**Scientist:** This site on a Limnobacter thioredoxin family protein is mostly loops, where aromatic and aliphatic side chains lie among acidic ones. A binder has to cover the greasy parts without stranding charges or backbone groups away from water. Ours is a nanobody, with both chains numbered sequentially rather than by an antibody scheme.

The target: MVLTITCLCADWCGLCRDFSSTFQHLAMEHPEHRFVWLDIEDSQIWQDEVDIETFPTLLITDDANNFRFFGPVLPGVKQLNRLLEEAQQAGFRAAPPAELQPFLPRLKAHVEHKAKTLQGNFMVSE

The starting nanobody: QVQLQESGGGLVQPGGSLRLSCAASGFISDFGILGWFRQAPGKEREFVAASVPRYDYTNYADSVKGRFTISTDNAKNTVYLQMNSLNSGDTAVYYCAAKKNLAGRITNPSAYKYWGQGTQVTVSS

The predicted pose of the binder on its target:
């Protein structure tokens, strides 16, 4: 199963800047998945349906565009690898939380657009 | 329902100082972002300053940077705007604002859910 893992963070947040190296390391360990970095200040899709109160926050979707996970995470590689393993299991969060449903189509389309534009930037080897 | 109440506005000479206060009926620690905006007659409401206390971050409009300081006092449940070196361009109604959501632009008034009634600041010789 191919997952798309999107990190929702802000450039002004020191914790987010520190987490970006962990996120990049995780991307290098999992070339089978897509990793996307989204600065939530630059996103025009937020309309207060779902609050982001803590960073980092992850969105995980599968290749059938189902939500697998949406919420704050601890920034450790071990905890994140466990989350990725769980997110691939059948029946794991197969339906999005009810509060995400009105937001889902906009967020999905926005992430897919950003994944096309940022995939090379984030996944490009130097 | 949280209510915000500004105070400390008034008439001041150019080069003078004022401190605005914003008292909240709920806890200001419950908000992710606390801000100040201003509106001059016939103009759009514009960003002045914001604080994100959880992440020790402040942001200022270029026109006030170095002259204005936003701060918070959780014990007094109050947000402050210290305004120094005031000039006629600072004449406006000043609004306290708050939001729980970290998403959205800090400088965009539409991103803020909670507002005070405003306090008038007039800078005249």
């Amino acid at each position: 199963m191919v997952l798309t893992i999107t990190c929702l963070c802000a450039d002004w947040c020191g914790l987010c800047r520190d987490f970006s190296s962990t996120f990049q390391h995780l991307a290098m360990e999992h070339p089978e998945h897509r990793f996307v970095w989204l600065d939530i200040e630059d996103s025009q899709i937020w309309q207060d349906e779902v609050d982001i109160e803590t960073f980092p926050t992850l969105l995980i979707t599968d290749d059938a565009n189902n939500f697998r996970f949406f919420g704050p995470v601890l920034p450790g590689v071990k905890q994140l690898n466990r989350l990725l393993e769980e997110a691939q299991q059948a029946g794991f969060r197969a339906a999005p939380p009810a509060e995400l449903q009105p937001f889902l189509p906009r967020l999905k389309a926005h992430v897919e657009h950003k994944a096309k534009t940022l995939q090379g930037n984030f996944m490009v080897s130097e | 329902q949280v209510q915000l109440q500004e105070s400390g506005g008034g008439l001041v000479q150019p080069g003078g100082s004022l401190r605005l206060s914003c008292a909240a009926s709920g806890f200001i620690s419950d908000f992710g972002i606390l801000g100040w905006f201003r509106q001059a007659p016939g103009k759009e409401r514009e960003f002045v300053a914001a604080s994100v206390p959880r992440y020790d971050y402040t942001n200022y409009a270029d026109s006030v940077k170095g002259r204005f300081t936003i701060s918070t006092d959780n014990a007094k449940n109050t947000v402050y705007l210290q305004m120094n070196s005031l000039n006629s361009g600072d004449t406006a109604v000043y609004y306290c604002a708050a939001k729980k959501n970290l998403a959205g632009r800090i400088t965009n008034p539409s991103a803020y859910k909670y507002w005070g009634q405003g306090t008038q600041v007039t800078v005249s010789s």

How do they meet?

**Colleague:** Every structure and outcome here is a computational prediction, with no assay behind it. In the binder's CDR2, Val52, Tyr55 and Tyr57 gather around target Trp12. In CDR3, Asn101 and Leu102 hydrogen-bond to the backbone of target Ile52, while Arg105 forms a salt bridge with target Asp42.

**Scientist:** What's the binding outcome of Gly104Ser with Ile106Pro?

**Colleague:** No meaningful shift is predicted. In CDR3, Ser104 gains a hydrogen bond to target Asp48, while Pro106 gives up isoleucine's packing on target Trp12 and only grazes target Glu41. The effects may offset each other. The starting design stays.

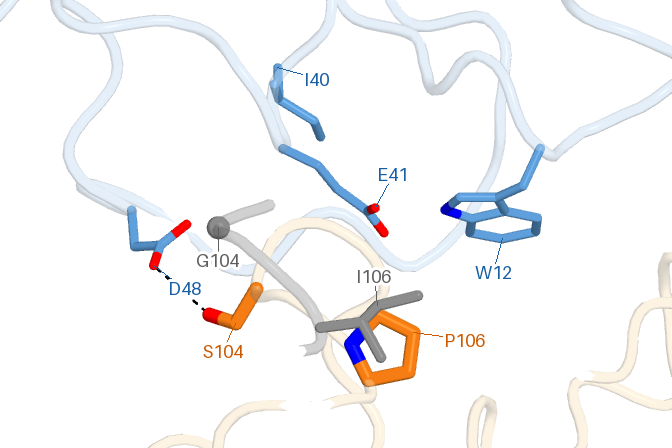
Gly104Ser and Ile106Pro, old side chains gray and new ones orange, with target Trp12, Ile40, Glu41 and Asp48 in blue. The close-ups each come from a single predicted structure, whose polar contacts are dashed; the discussion ignores those that don't recur across predictions.

**Scientist:** Before I put Gly32Leu on the order sheet, does it hurt binding?

**Colleague:** No, it's predicted to help greatly. This CDR1 glycine has no steady contact, whereas leucine rests against target Glu53, and binder Leu102 now also reaches target Thr54. Leucine probably fills empty space beside the glutamate's hydrocarbon stem. This becomes the best design so far.

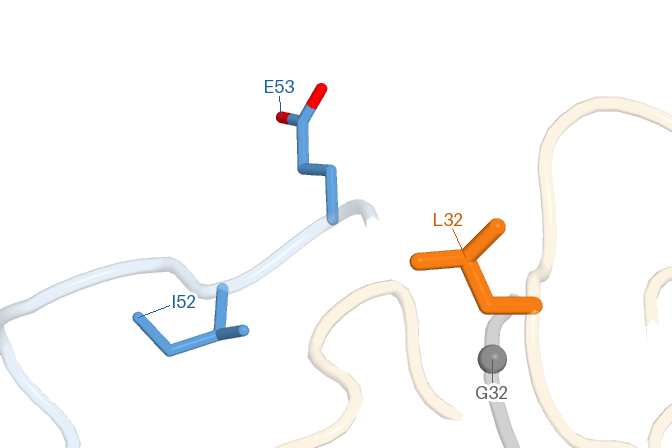
Gly32Leu beside target Ile52 and Glu53.

**Scientist:** Could Leu102Arg weaken the interaction?

**Colleague:** Yes, the predicted loss is large. This CDR3 leucine lies along target Ile52, Glu53, Thr54 and Phe55, and with arginine the binder has no reliable placement. Despite the nearby acids, a long, charged side chain seems ill suited to this largely nonpolar spot.

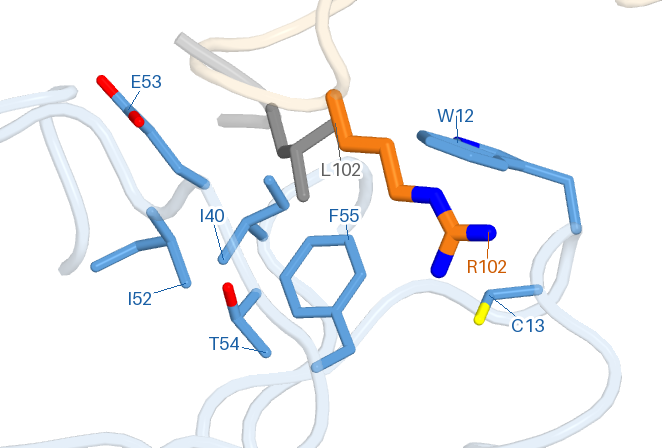
Leu102Arg with target Trp12 and the stretch from Ile52 to Phe55.

**Scientist:** Say whether Ile106Pro alone raises binding.

**Colleague:** It doesn't; predicted binding falls sharply. Isoleucine touches target Trp12, and with proline the docking becomes uncertain. Proline is tolerated alongside Ser104 in the starting design, so its cost apparently depends on the surrounding sequence.

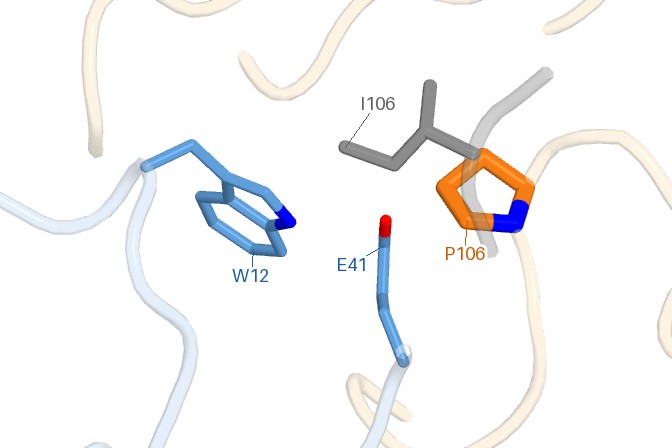
Ile106Pro near target Trp12 and Glu41.

**Scientist:** Assess whether Asn101Phe damages binding.

**Colleague:** It does; modelled binding suffers badly. Asparagine hydrogen-bonds to target Asp51 and the backbones of target Val50 and Ile52, which a phenyl ring cannot do. The ring instead lies against target Trp12 and Phe55, the binder shifts, and its Leu102 loses the backbone bond to target Ile52. The new packing seems a poor trade for that polar anchoring.

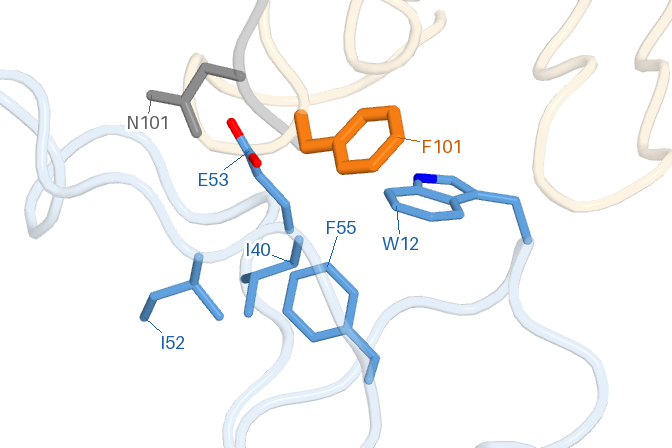
Asn101Phe, with the old binder laid onto the new pose, near target Trp12, Ile52 and Phe55.

**Scientist:** What's the outcome of Arg54Tyr?

**Colleague:** A reduction in predicted binding. This CDR2 arginine hydrogen-bonds to the backbone of target Glu53, while tyrosine finds no lasting partner. Arginine's reach and positive charge probably suit this acidic edge.

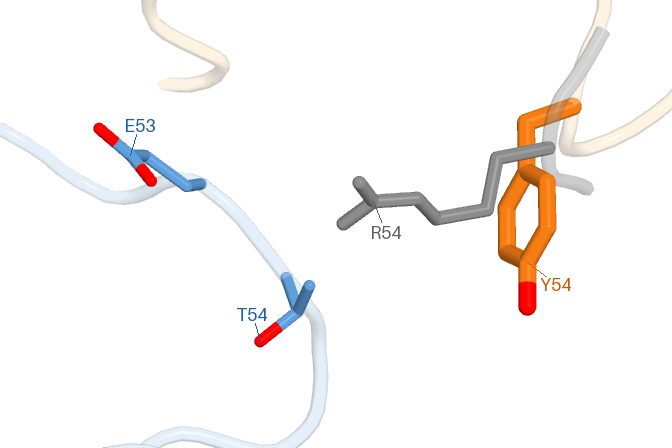
Arg54Tyr beside target Glu53 and Thr54.

**Scientist:** Before I order Ala103Ser, does it hurt binding?

**Colleague:** Yes, binding is expected to suffer. The CDR3 alanine sits against target Trp46. Serine instead meets target Asp48 and bonds to the backbones of target Val50 and Ile52, while binder Asn101 loses its bonds to those same backbones. The hydroxyl seems to compete with its own neighbour.

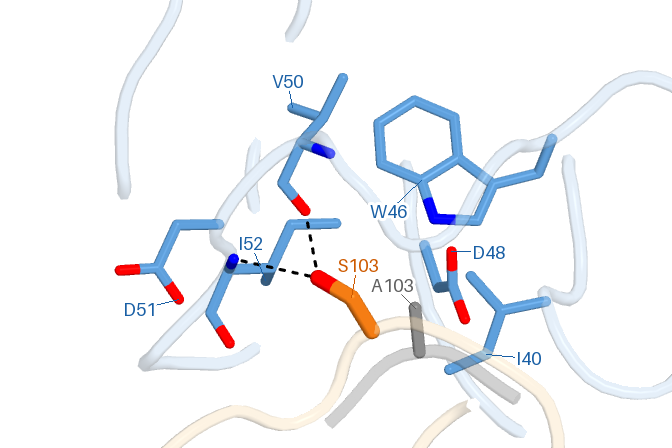
Ala103Ser among target Trp46, Asp48, Val50 and Ile52.

**Scientist:** Could Tyr57Lys weaken the interaction?

**Colleague:** Yes, severely, by prediction. The CDR2 tyrosine leans on target Trp12, and the lysine variant has no convincing bound arrangement. A flexible, charged chain is presumably a poor substitute for that broad ring.

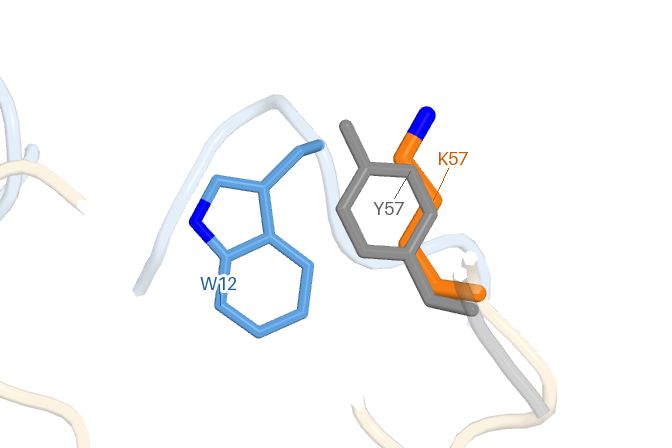
Tyr57Lys next to target Trp12.

**Scientist:** Say whether Leu102Ile raises binding.

**Colleague:** It doesn't; computed binding drops steeply. Leucine's fit along target Ile52 to Phe55 gives way to an uncertain complex. Isoleucine is equally large and greasy but branches nearer the backbone, which suggests that shape matters here.

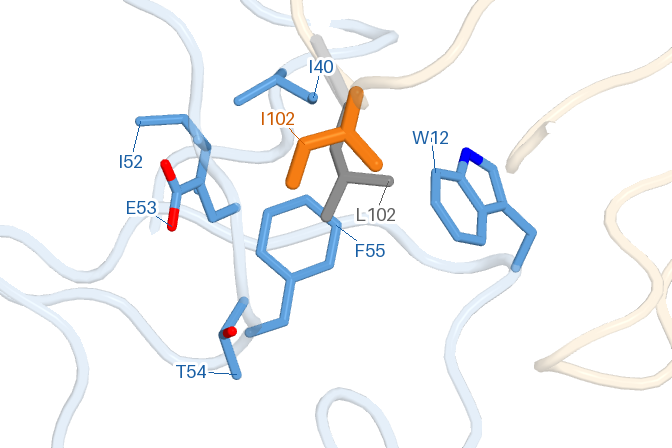
Leu102Ile with target Ile52, Glu53, Thr54 and Phe55.

**Scientist:** Assess whether Leu102Phe damages binding.

**Colleague:** It does, and the predicted damage is large. Phenylalanine keeps the backbone bond to target Ile52 and trades contact with target Thr54 for Trp12. But binder Tyr55 and Asn101 lose their bonds to the backbones of target Phe55 and Ile52, and binder Ala103 leaves target Trp46. The bulkier ring probably pushes its neighbours out of place.

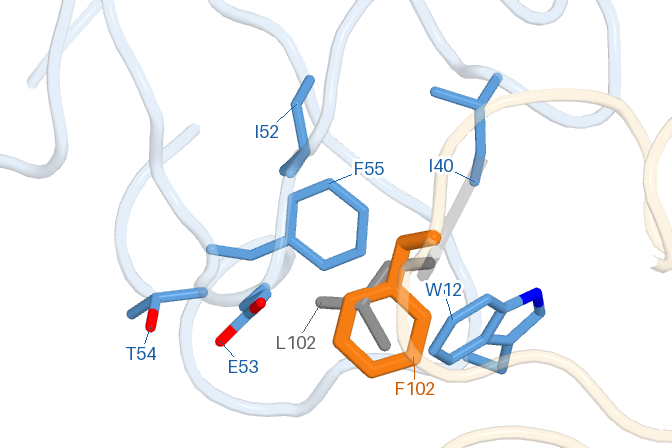
Leu102Phe with target Trp12, Ile52, Thr54 and Phe55.

**Scientist:** What's the binding outcome of Tyr55Phe?

**Colleague:** A large predicted reduction. The CDR2 ring still touches target Trp12 and Cys13, but loses both its packing against target Phe55 and its hydrogen bond to that residue's backbone. Only the hydroxyl is removed, so it likely pins the ring in position.

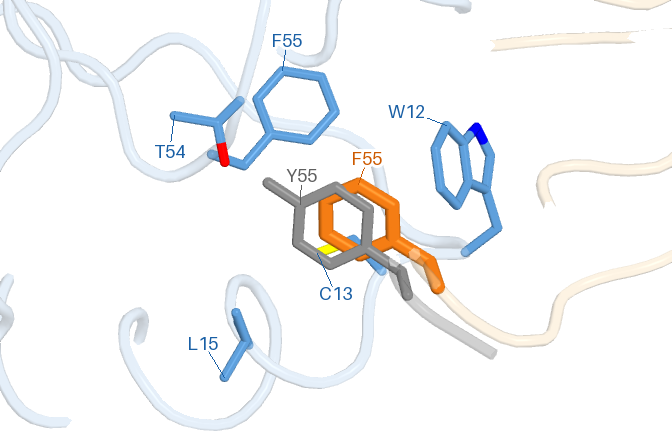
Binder Tyr55Phe facing target Trp12, Cys13 and Phe55.

**Scientist:** Before I order Leu102Ser with Ile106Pro, does the pair hurt binding?

**Colleague:** Yes, predicted binding suffers heavily. Leucine covers target Ile52 to Phe55 and isoleucine meets target Trp12; with both replaced, no dependable complex emerges. Lost nonpolar surface is a plausible cause, though Ile106Pro is already costly alone, so serine's share is unclear.

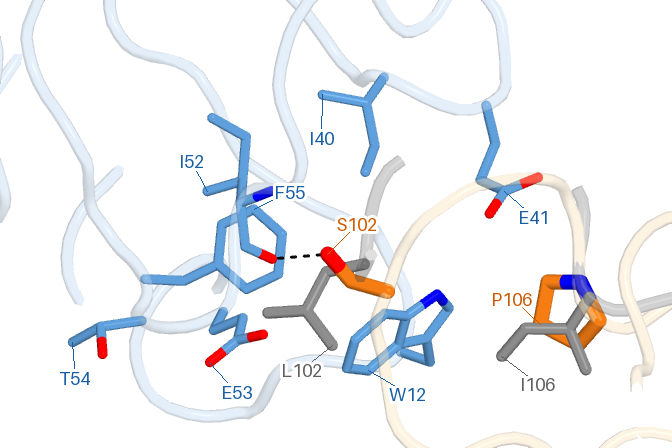
Leu102Ser and Ile106Pro with target Trp12, Glu41, Ile52 and Phe55.

**Scientist:** Could Leu102Gln weaken the interaction?

**Colleague:** Yes, it's expected to weaken it greatly, and the binder's position becomes unclear. Glutamine is close to leucine in size, but would put a polar amide beside target Ile52 and Phe55, probably with little compensation for shedding water.

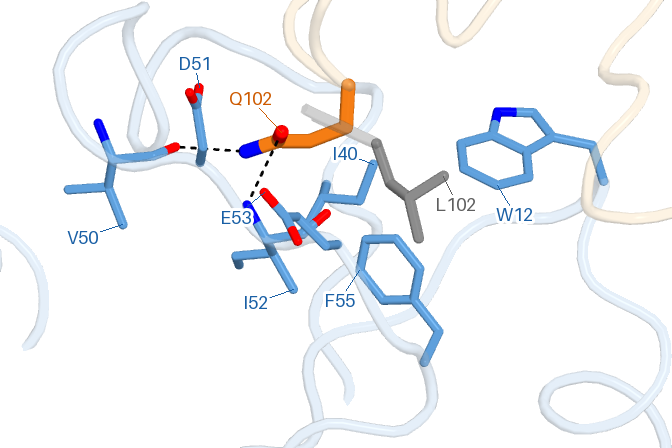
Leu102Gln near target Ile40, Ile52, Glu53 and Phe55.

**Scientist:** Say whether Ile28Leu with Ala111Phe raises binding.

**Colleague:** It does, in the prediction. Position 28 in CDR1 has no steady target contact with either side chain. In CDR3, Phe111 just brushes target Asp48, where alanine makes no lasting contact. That hardly explains the gain, and neither mutation can be credited alone. Both join Leu32 in the best design so far.

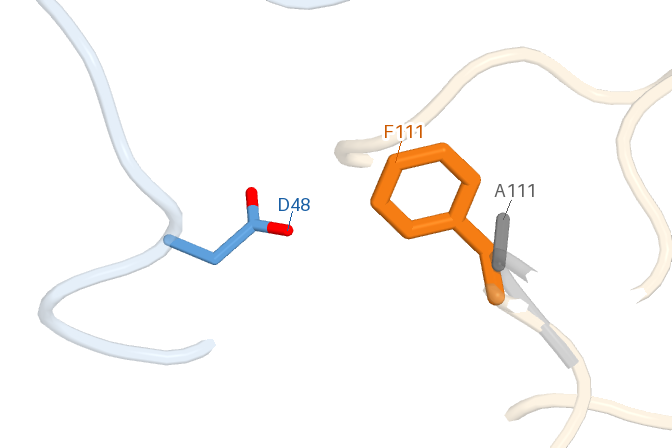
Ala111Phe beside target Asp48.

**Scientist:** Assess whether Ala103Gly damages binding.

**Colleague:** It does; predicted binding suffers. In this design alanine nestles against target Ile40, whereas glycine only skims target Ile40, Asp48 and Ile52. Although binder Ile106 gains contact with target Glu41, removing the methyl probably leaves a gap and loosens CDR3.

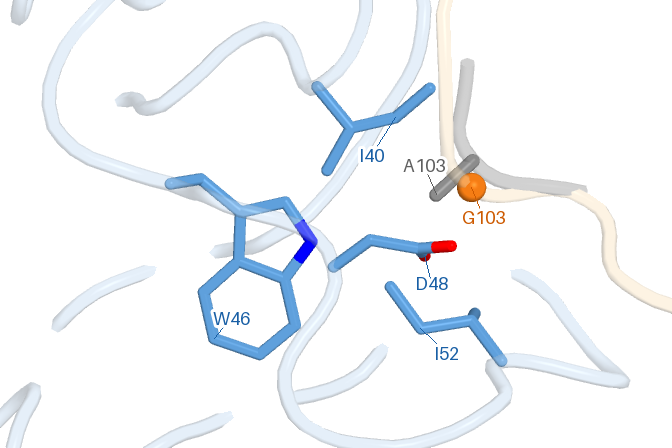
Ala103Gly among target Ile40, Trp46, Asp48 and Ile52.

**Scientist:** What's the outcome of Leu102Ile with Phe111Thr?

**Colleague:** A large reduction in computed binding. Leucine's packing along target Ile52 to Phe55 and phenylalanine's light touch on target Asp48 give way to an unresolved interface. Leu102Ile is very harmful alone in an earlier design and could account for this, so we learn little about threonine.

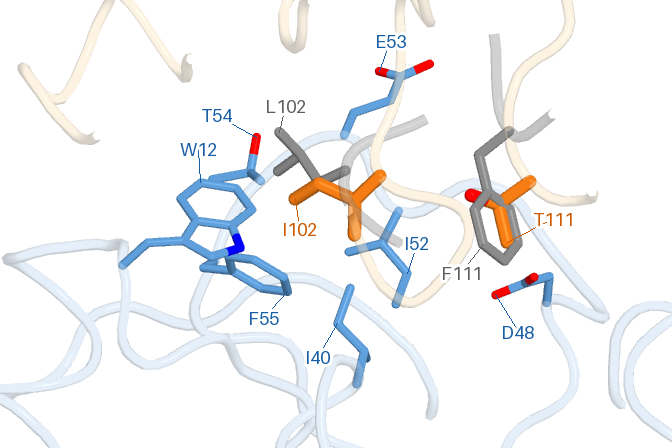
Leu102Ile and Phe111Thr with target Asp48, Ile52 and Phe55.

**Scientist:** Before Lys99Arg goes on the order sheet, does it hurt binding?

**Colleague:** No, it's predicted to help. Neither residue at this CDR3 position steadily touches the target, but binder Phe111 now settles against target Trp46. Arginine may act indirectly by shaping the loop. It is carried into the best design so far.

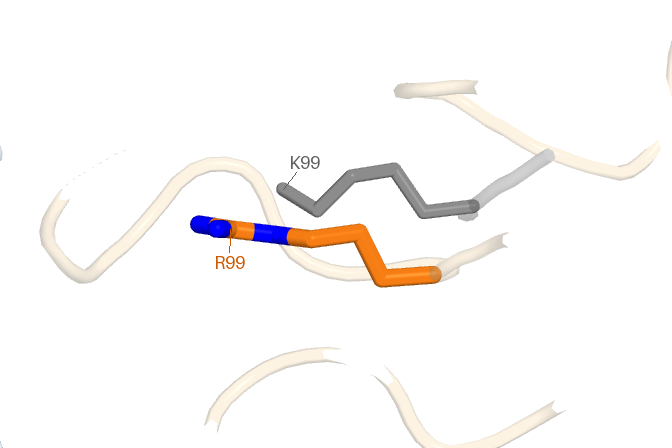
Lys99Arg, with no target residue close enough to be drawn.

**Scientist:** Could Val52Glu weaken the interaction?

**Colleague:** Yes, the modelled loss is large. This CDR2 valine rests on target Trp12, and with glutamate the binder cannot be placed reliably. Burying a carboxylate against tryptophan, on an already acidic site, is probably costly.

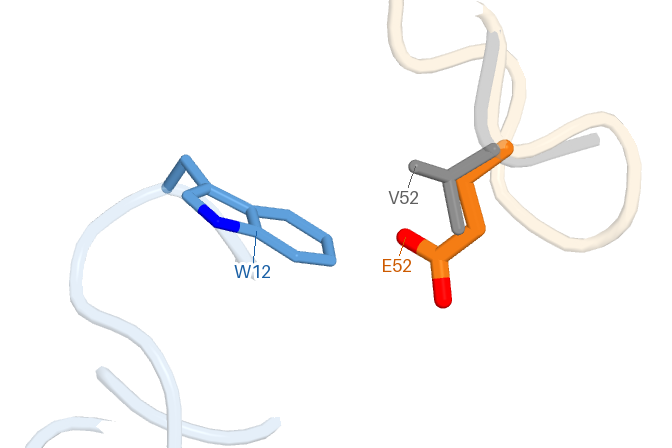
Val52Glu, with the variant laid onto the earlier design's pose, beside target Trp12.

**Scientist:** Which design is best overall?

**Colleague:** The one carrying Ile28Leu, Gly32Leu, Lys99Arg and Ala111Phe. Its predicted binding is far better than the starting design's, and its interface is modelled with confidence.

Its sequence: QVQLQESGGGLVQPGGSLRLSCAASGFLSDFLILGWFRQAPGKEREFVAASVPRYDYTNYADSVKGRFTISTDNAKNTVYLQMNSLNSGDTAVYYCAARKNLAGRITNPSFYKYWGQGTQVTVSS

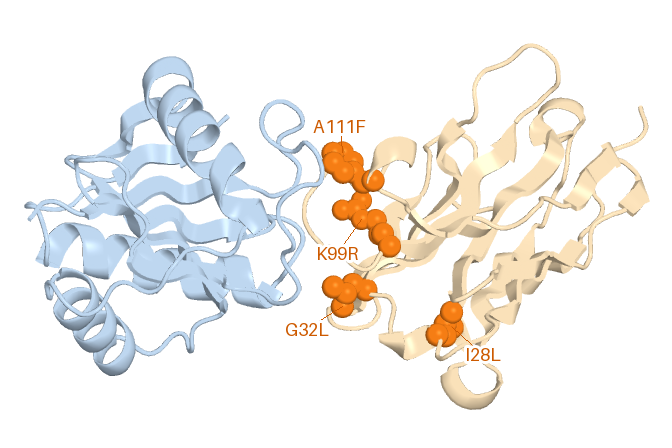
The whole final complex, target pale blue and binder pale orange, with side chains that differ from the start as orange spheres.

**Scientist:** So what does this target want from a binder?

**Colleague:** The predictions favor nonpolar and aromatic cover for target Trp12, supplied by binder Val52, Tyr55, Tyr57 and Ile106. They also favor hydrogen bonds to the target's backbone between Val50 and Phe55, from the binder's Asn101, Arg54, Tyr55 hydroxyl and Leu102 backbone. At binder position 102, leucine beats every replacement tried, and at 103, alanine beats both serine and glycine.

Around that core, they favor binder Leu32 against target Glu53, and the combination of Leu28, Arg99 and Phe111, in which the ring meets target Trp46 and Asp48. They argue against putting charges into the nonpolar contacts, changing branching or bulk at 102, placing proline alone at 106, and gaining new contacts at the expense of existing hydrogen bonds to the target's backbone.